Mutating a nanobody against a DNA-binding protein

The target is a DNA-binding protein, or possibly one domain of it: MMVKDNDTVIREFSELVNMTADELEEWLKTEASTDSGWSKDDGSGESVGHESGRNIVEILRKNPKRDPSKYDEDDIPHMRKVVSYCKRHLAQEEKAKQDTGSKSYKSLKNWGHDALKE

The starting nanobody, numbered sequentially along its chain: QVQLQESGGGLEQPGGSLRLSCATSGVTGILLAVGWYRQAPGKQRELVATFIRRTVTDYADFVEGRFTISRDNAKNTVYLQMNGLRPEDTAVYYCHAYQRESGSNRLPGYWGQGTQVTVSS

Every structure and binding effect here is computed, and none is measured.

Would L32Y in CDR1, with Y98L in CDR3, tighten or loosen the starting design's grip? Result: loosen it, the prediction says. Y32 keeps leucine's contacts with target L90 and A115 and adds a hydrogen bond to H113. L98, however, gives up tyrosine's bond to the backbone of target E93 and its contact with K95. Neither mutation is kept.

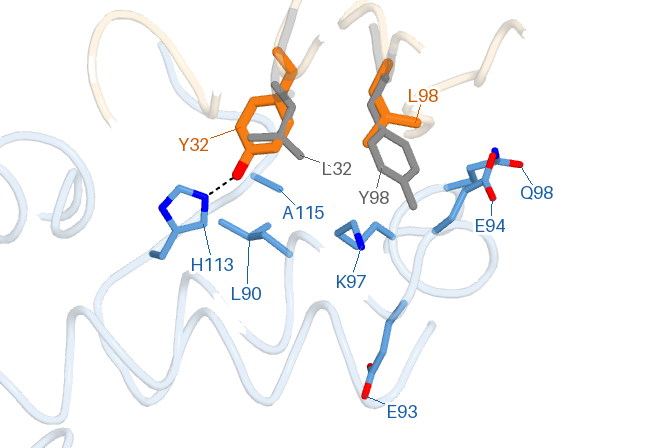
L32Y and Y98L near target L90, E93, H113 and A115, with old side chains gray, new ones orange and target residues blue. Here and below, any dashes link polar atoms that lie close in one sampled model; the text goes by what most predictions agree on, which may be fewer bonds.

What would you anticipate from R53I and T55V in CDR2? Result: a steep predicted decline, with no reliable binding position. R53 had hydrogen-bonded to target H113 and the backbone of D114, K117 and E118, and T55 to target R11 and E15. Hydrocarbon side chains cannot make such bonds, a likely explanation.

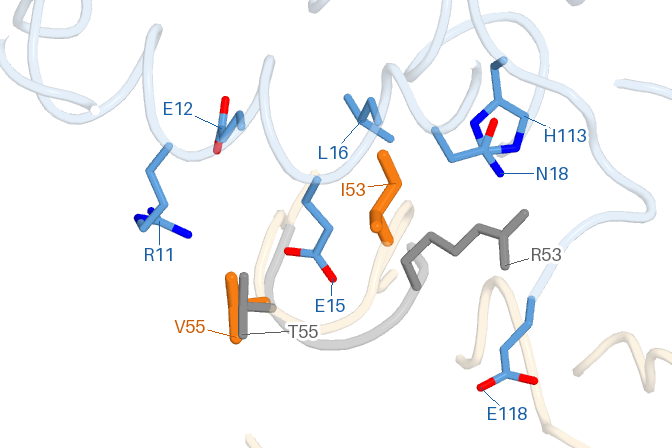
R53I and T55V laid onto the earlier pose, near target R11, E15, H113 and E118.

Is binding better after V56L in CDR2 and N105A in CDR3? Result: no, it is predicted to be much worse. L56 lies against target E12, E15, L16 and K87, as valine did, while A105 only grazes T100, where asparagine rested. These modest differences hardly explain so large a drop.

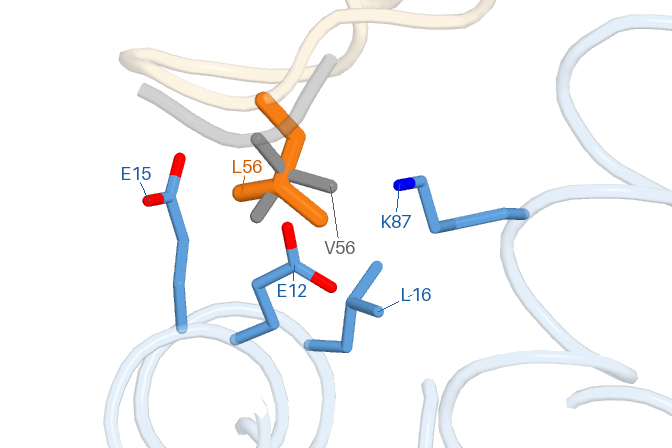
V56L beside target E12, E15, L16 and K87.

True or false: L32V with T55Y changes binding very little. Result: false; computed binding deteriorates sharply, and the binder cannot be placed with confidence. Valine shortens the side chain facing target L90 and A115, and tyrosine may be too long to reproduce T55's bonds to target R11 and E15.

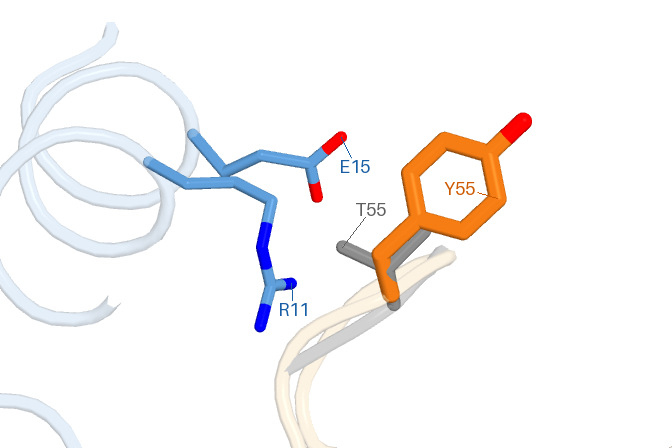
T55Y beside target R11 and E15.

Could you say whether R53Y, with R106G in CDR3, is favourable? Result: no, strongly unfavourable in the prediction, with no dependable pose. R106 merely brushed target D99, so suspicion falls on losing R53, whose flexible, charged side chain suits the backbone oxygens of the target's tail. Glycine could also loosen CDR3.

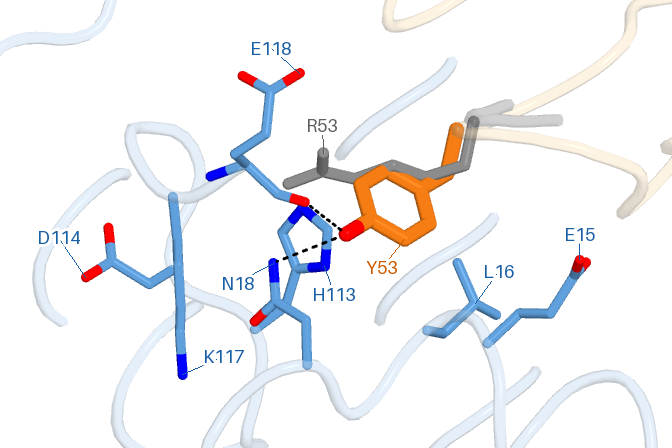
R53Y near target E15, H113, D114, K117 and E118.

Would ordering V56Y, with H96N in CDR3, give you a better binder? Result: no, a far worse one is expected, and its placement is uncertain. H96 had no lasting target contact. V56 sat among target E12, E15, L16 and K87, where a ring may not fit.

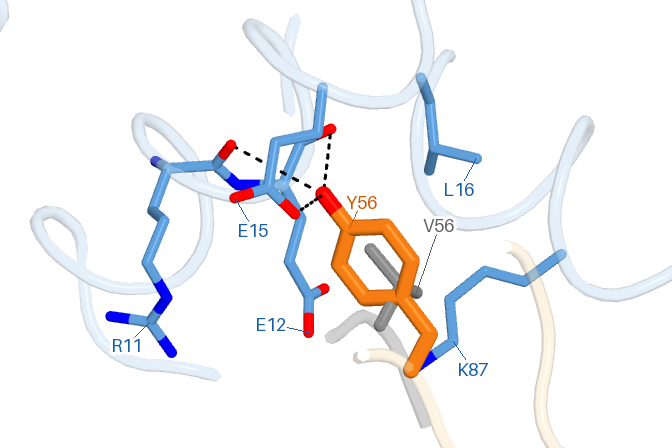
V56Y amid target R11, E12, E15, L16 and K87.

Would A33L in CDR1 tighten or loosen the grip? Result: loosen it greatly, as modelled. Alanine made no consistent contact; leucine reaches target K97, but the binder shifts. Framework Y37 loses its hydrogen bond to target A91, and R54 and T55 lose their backbone bonds to target E15. The extra bulk apparently displaces established contacts.

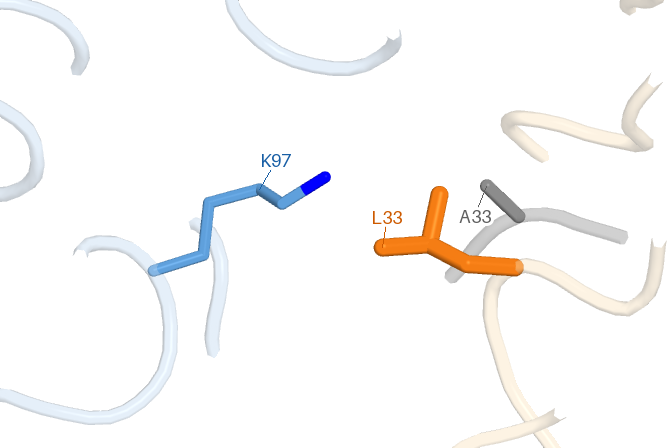
A33L beside target K97.

What would you anticipate from V56T with Y98L? Result: a predicted improvement, and this becomes the reference, the best design so far. T56 still meets target E12 and K87 and now hydrogen-bonds to E15 through both side chain and backbone. Threonine has valine's shape but carries a hydroxyl, well suited to a neighbouring carboxylate. L98 trades tyrosine's contacts with target E93 and K95 for one with A96. Either mutation could contribute.

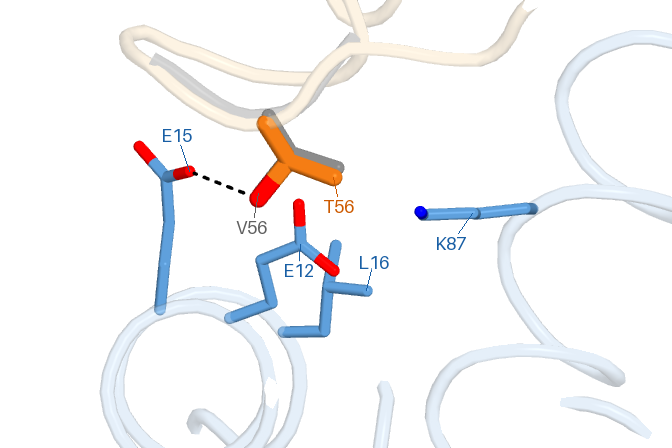
V56T beside target E12, E15, L16 and K87.

Is binding better after A33L on this reference? Result: better, yes, by prediction, and it is carried forward. Where alanine skimmed target L90, leucine settles against A91. Binder L32 and L107 gain hydrophobic contacts with target L90 and L116, though R53's bond to H113, L98's contact with A96 and W111's with E93 go. The same mutation hurt earlier, so its effect depends on the background; perhaps the smaller L98 makes room, or T56 steadies the pose.

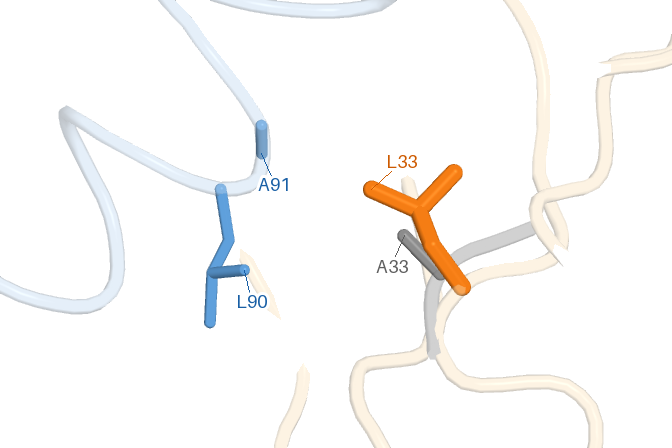
A33L beside target L90 and A91.

True or false: G109N in CDR3 changes binding very little. Result: false; predicted binding deteriorates badly. Glycine had no persistent contact, and asparagine scarcely reaches target K97, yet binder L33 parts from target A91 and L107 from A115. Glycine may permit a loop shape that supports those contacts.

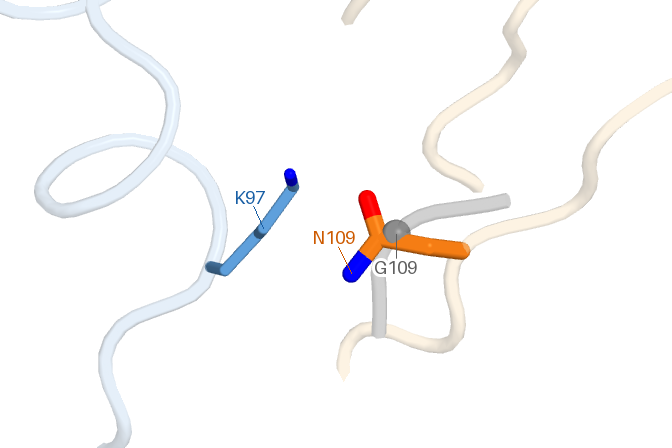
G109N near target K97.

Is L32H, with R54N in CDR2, favourable? Result: no, the prediction is very unfavourable and gives no trustworthy pose. Histidine brings polarity to the hydrophobic contact with target L90 and A115. R54 bonded to target E15 through its backbone, which asparagine could also do, but its positive charge may have helped beside that acid.

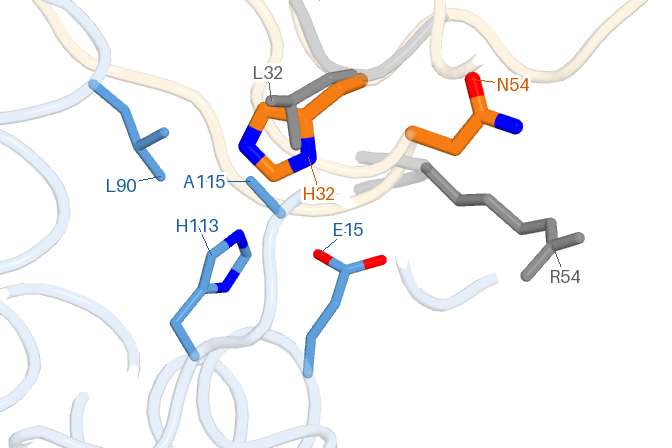
L32H and R54N laid onto the earlier pose, near target E15, L90, H113 and A115.

Would ordering R106S give you a better binder? Result: no, an equivalent one is expected, so the reference stands. Arginine only brushed target K97, Q98, D99 and L116, and serine still brushes Q98 and L116. This side chain seems to contribute little.

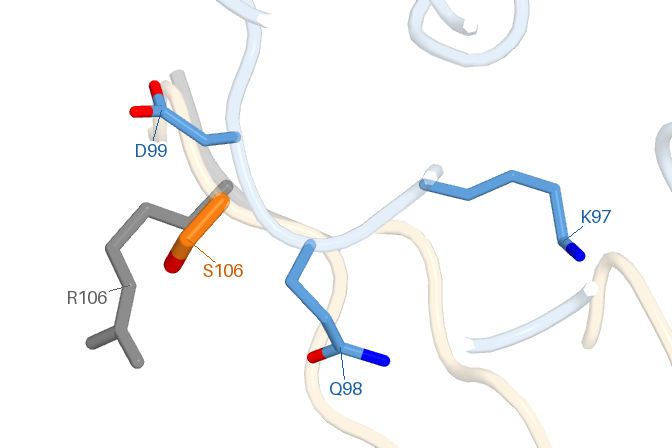
R106S near target K97, Q98 and D99.

Would I30F in CDR1, with T57E in CDR2, tighten or loosen the grip? Result: tighten it, as computed, making a new reference. Isoleucine touched target E118; the broader ring covers K117 too. E57 retains the backbone hydrogen bond to target K87, and its charge may complement that lysine, although no salt bridge appears. Binder R100 loses a salt bridge to target E118. The credit cannot be divided between the mutations.

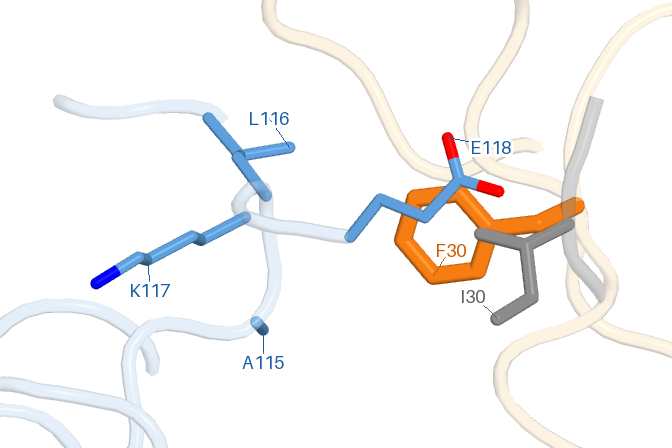
I30F beside target A115, L116, K117 and E118.

What would you anticipate from T56I with L98Y? Result: a large predicted decline. I56 fills the site among target E12, E15, L16 and K87 but forfeits threonine's hydrogen bonds to E15. Y98 leans on target E94, whereas leucine only skirted L90 and K97. Binder F30, L32 and L47 lose contact with target K117, A115 and A91, respectively. Both the missing hydroxyl and the restored ring are plausible causes.

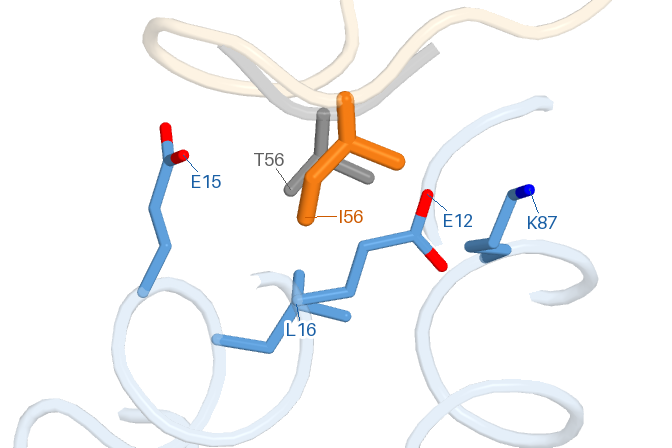
T56I beside target E12, E15, L16 and K87.

Is binding better after R54Y and D58Y in CDR2? Result: no, it is modelled as worse. Y54 rests against target E15 without the former backbone bond, and Y58 spreads from target K87 to R88 and A91. Binder R53 and N105 gain hydrogen bonds, but R53 loses its bond to target D114 and L33 leaves A91. Wider coverage may not repay the removal of two charges, each facing an opposite charge on the target.

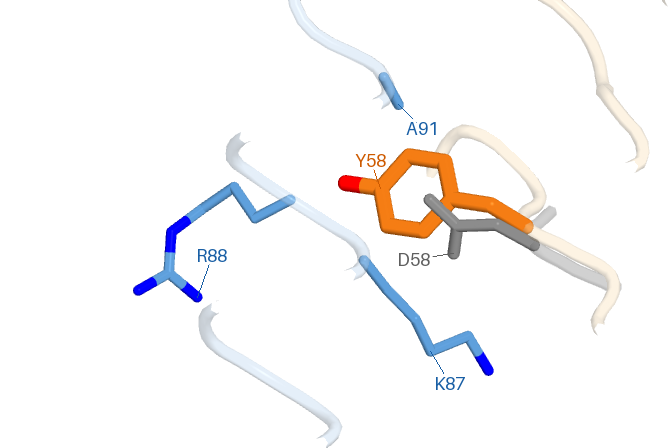
D58Y beside target K87, R88 and A91.

True or false: F30L with T56P changes binding very little. Result: false; expected binding falls steeply, with no credible pose. Proline has neither the hydroxyl nor the backbone NH with which to bond to target E15, and leucine offers target K117 and E118 less surface than the ring did.

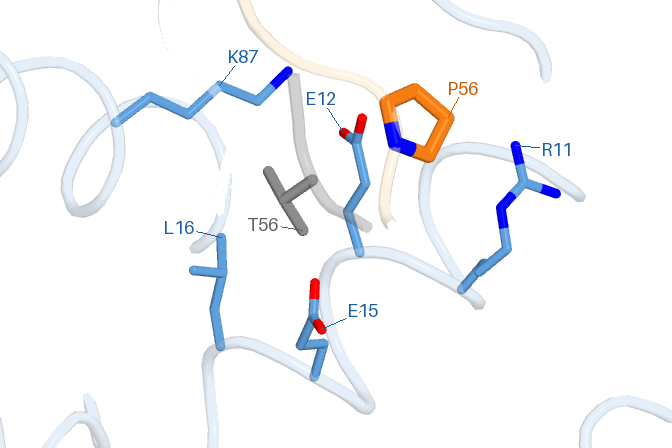
T56P laid onto the earlier pose, near target R11, E12, E15, L16 and K87.

Is L33I, with T50I in CDR2, favourable? Result: neutral in the prediction, so neither is kept. Residue 33 moves its contact from target A91 to L90, while I50 presses against A91, which threonine only grazed. Binder I52 also reaches target L16. One hydrophobic arrangement seems to substitute for another.

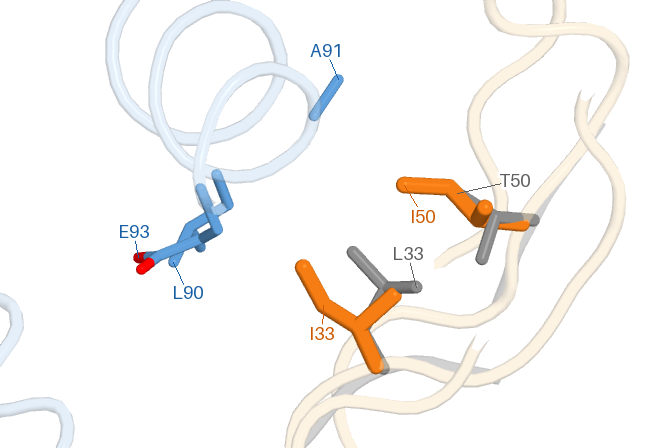
L33I and T50I near target L90, A91 and E93.

The best design carries I30F, A33L, V56T, T57E and Y98L. It is predicted to bind far better than the start, with a confidently modelled interface: QVQLQESGGGLEQPGGSLRLSCATSGVTGFLLLVGWYRQAPGKQRELVATFIRRTTEDYADFVEGRFTISRDNAKNTVYLQMNGLRPEDTAVYYCHALQRESGSNRLPGYWGQGTQVTVSS

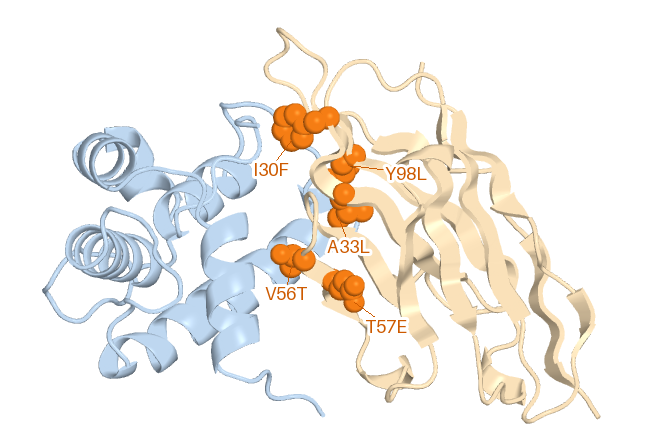
The final complex, target pale blue and binder pale orange, with side chains that differ from the start as orange spheres.

What does this target want? The predictions favour a CDR2 that hydrogen-bonds to target E15, through the backbone of R54 and the small polar T55 and T56. Binder R53 ties this region to the backbone of the target's tail, while E57 and D58 place acidic residues by target K87.

They also favour hydrophobic side chains: binder L33, L47 and I52 against the helix bearing target L90 and A91, and L32, L107 and F30 along the tail from target A115 to E118. Framework Y37 and W111 add hydrogen bonds to target A91 and E94, and R100 bonds to L116. Leucine at binder position 33 helps only with T56 and L98 in place, while position 106 tolerates serine.

The predictions argue against asparagine in place of binder G109. Variants that replace L32, R53, R54 or T55, or put a larger side chain or proline at 56, also fare worse, although each carried a second mutation that may share the blame.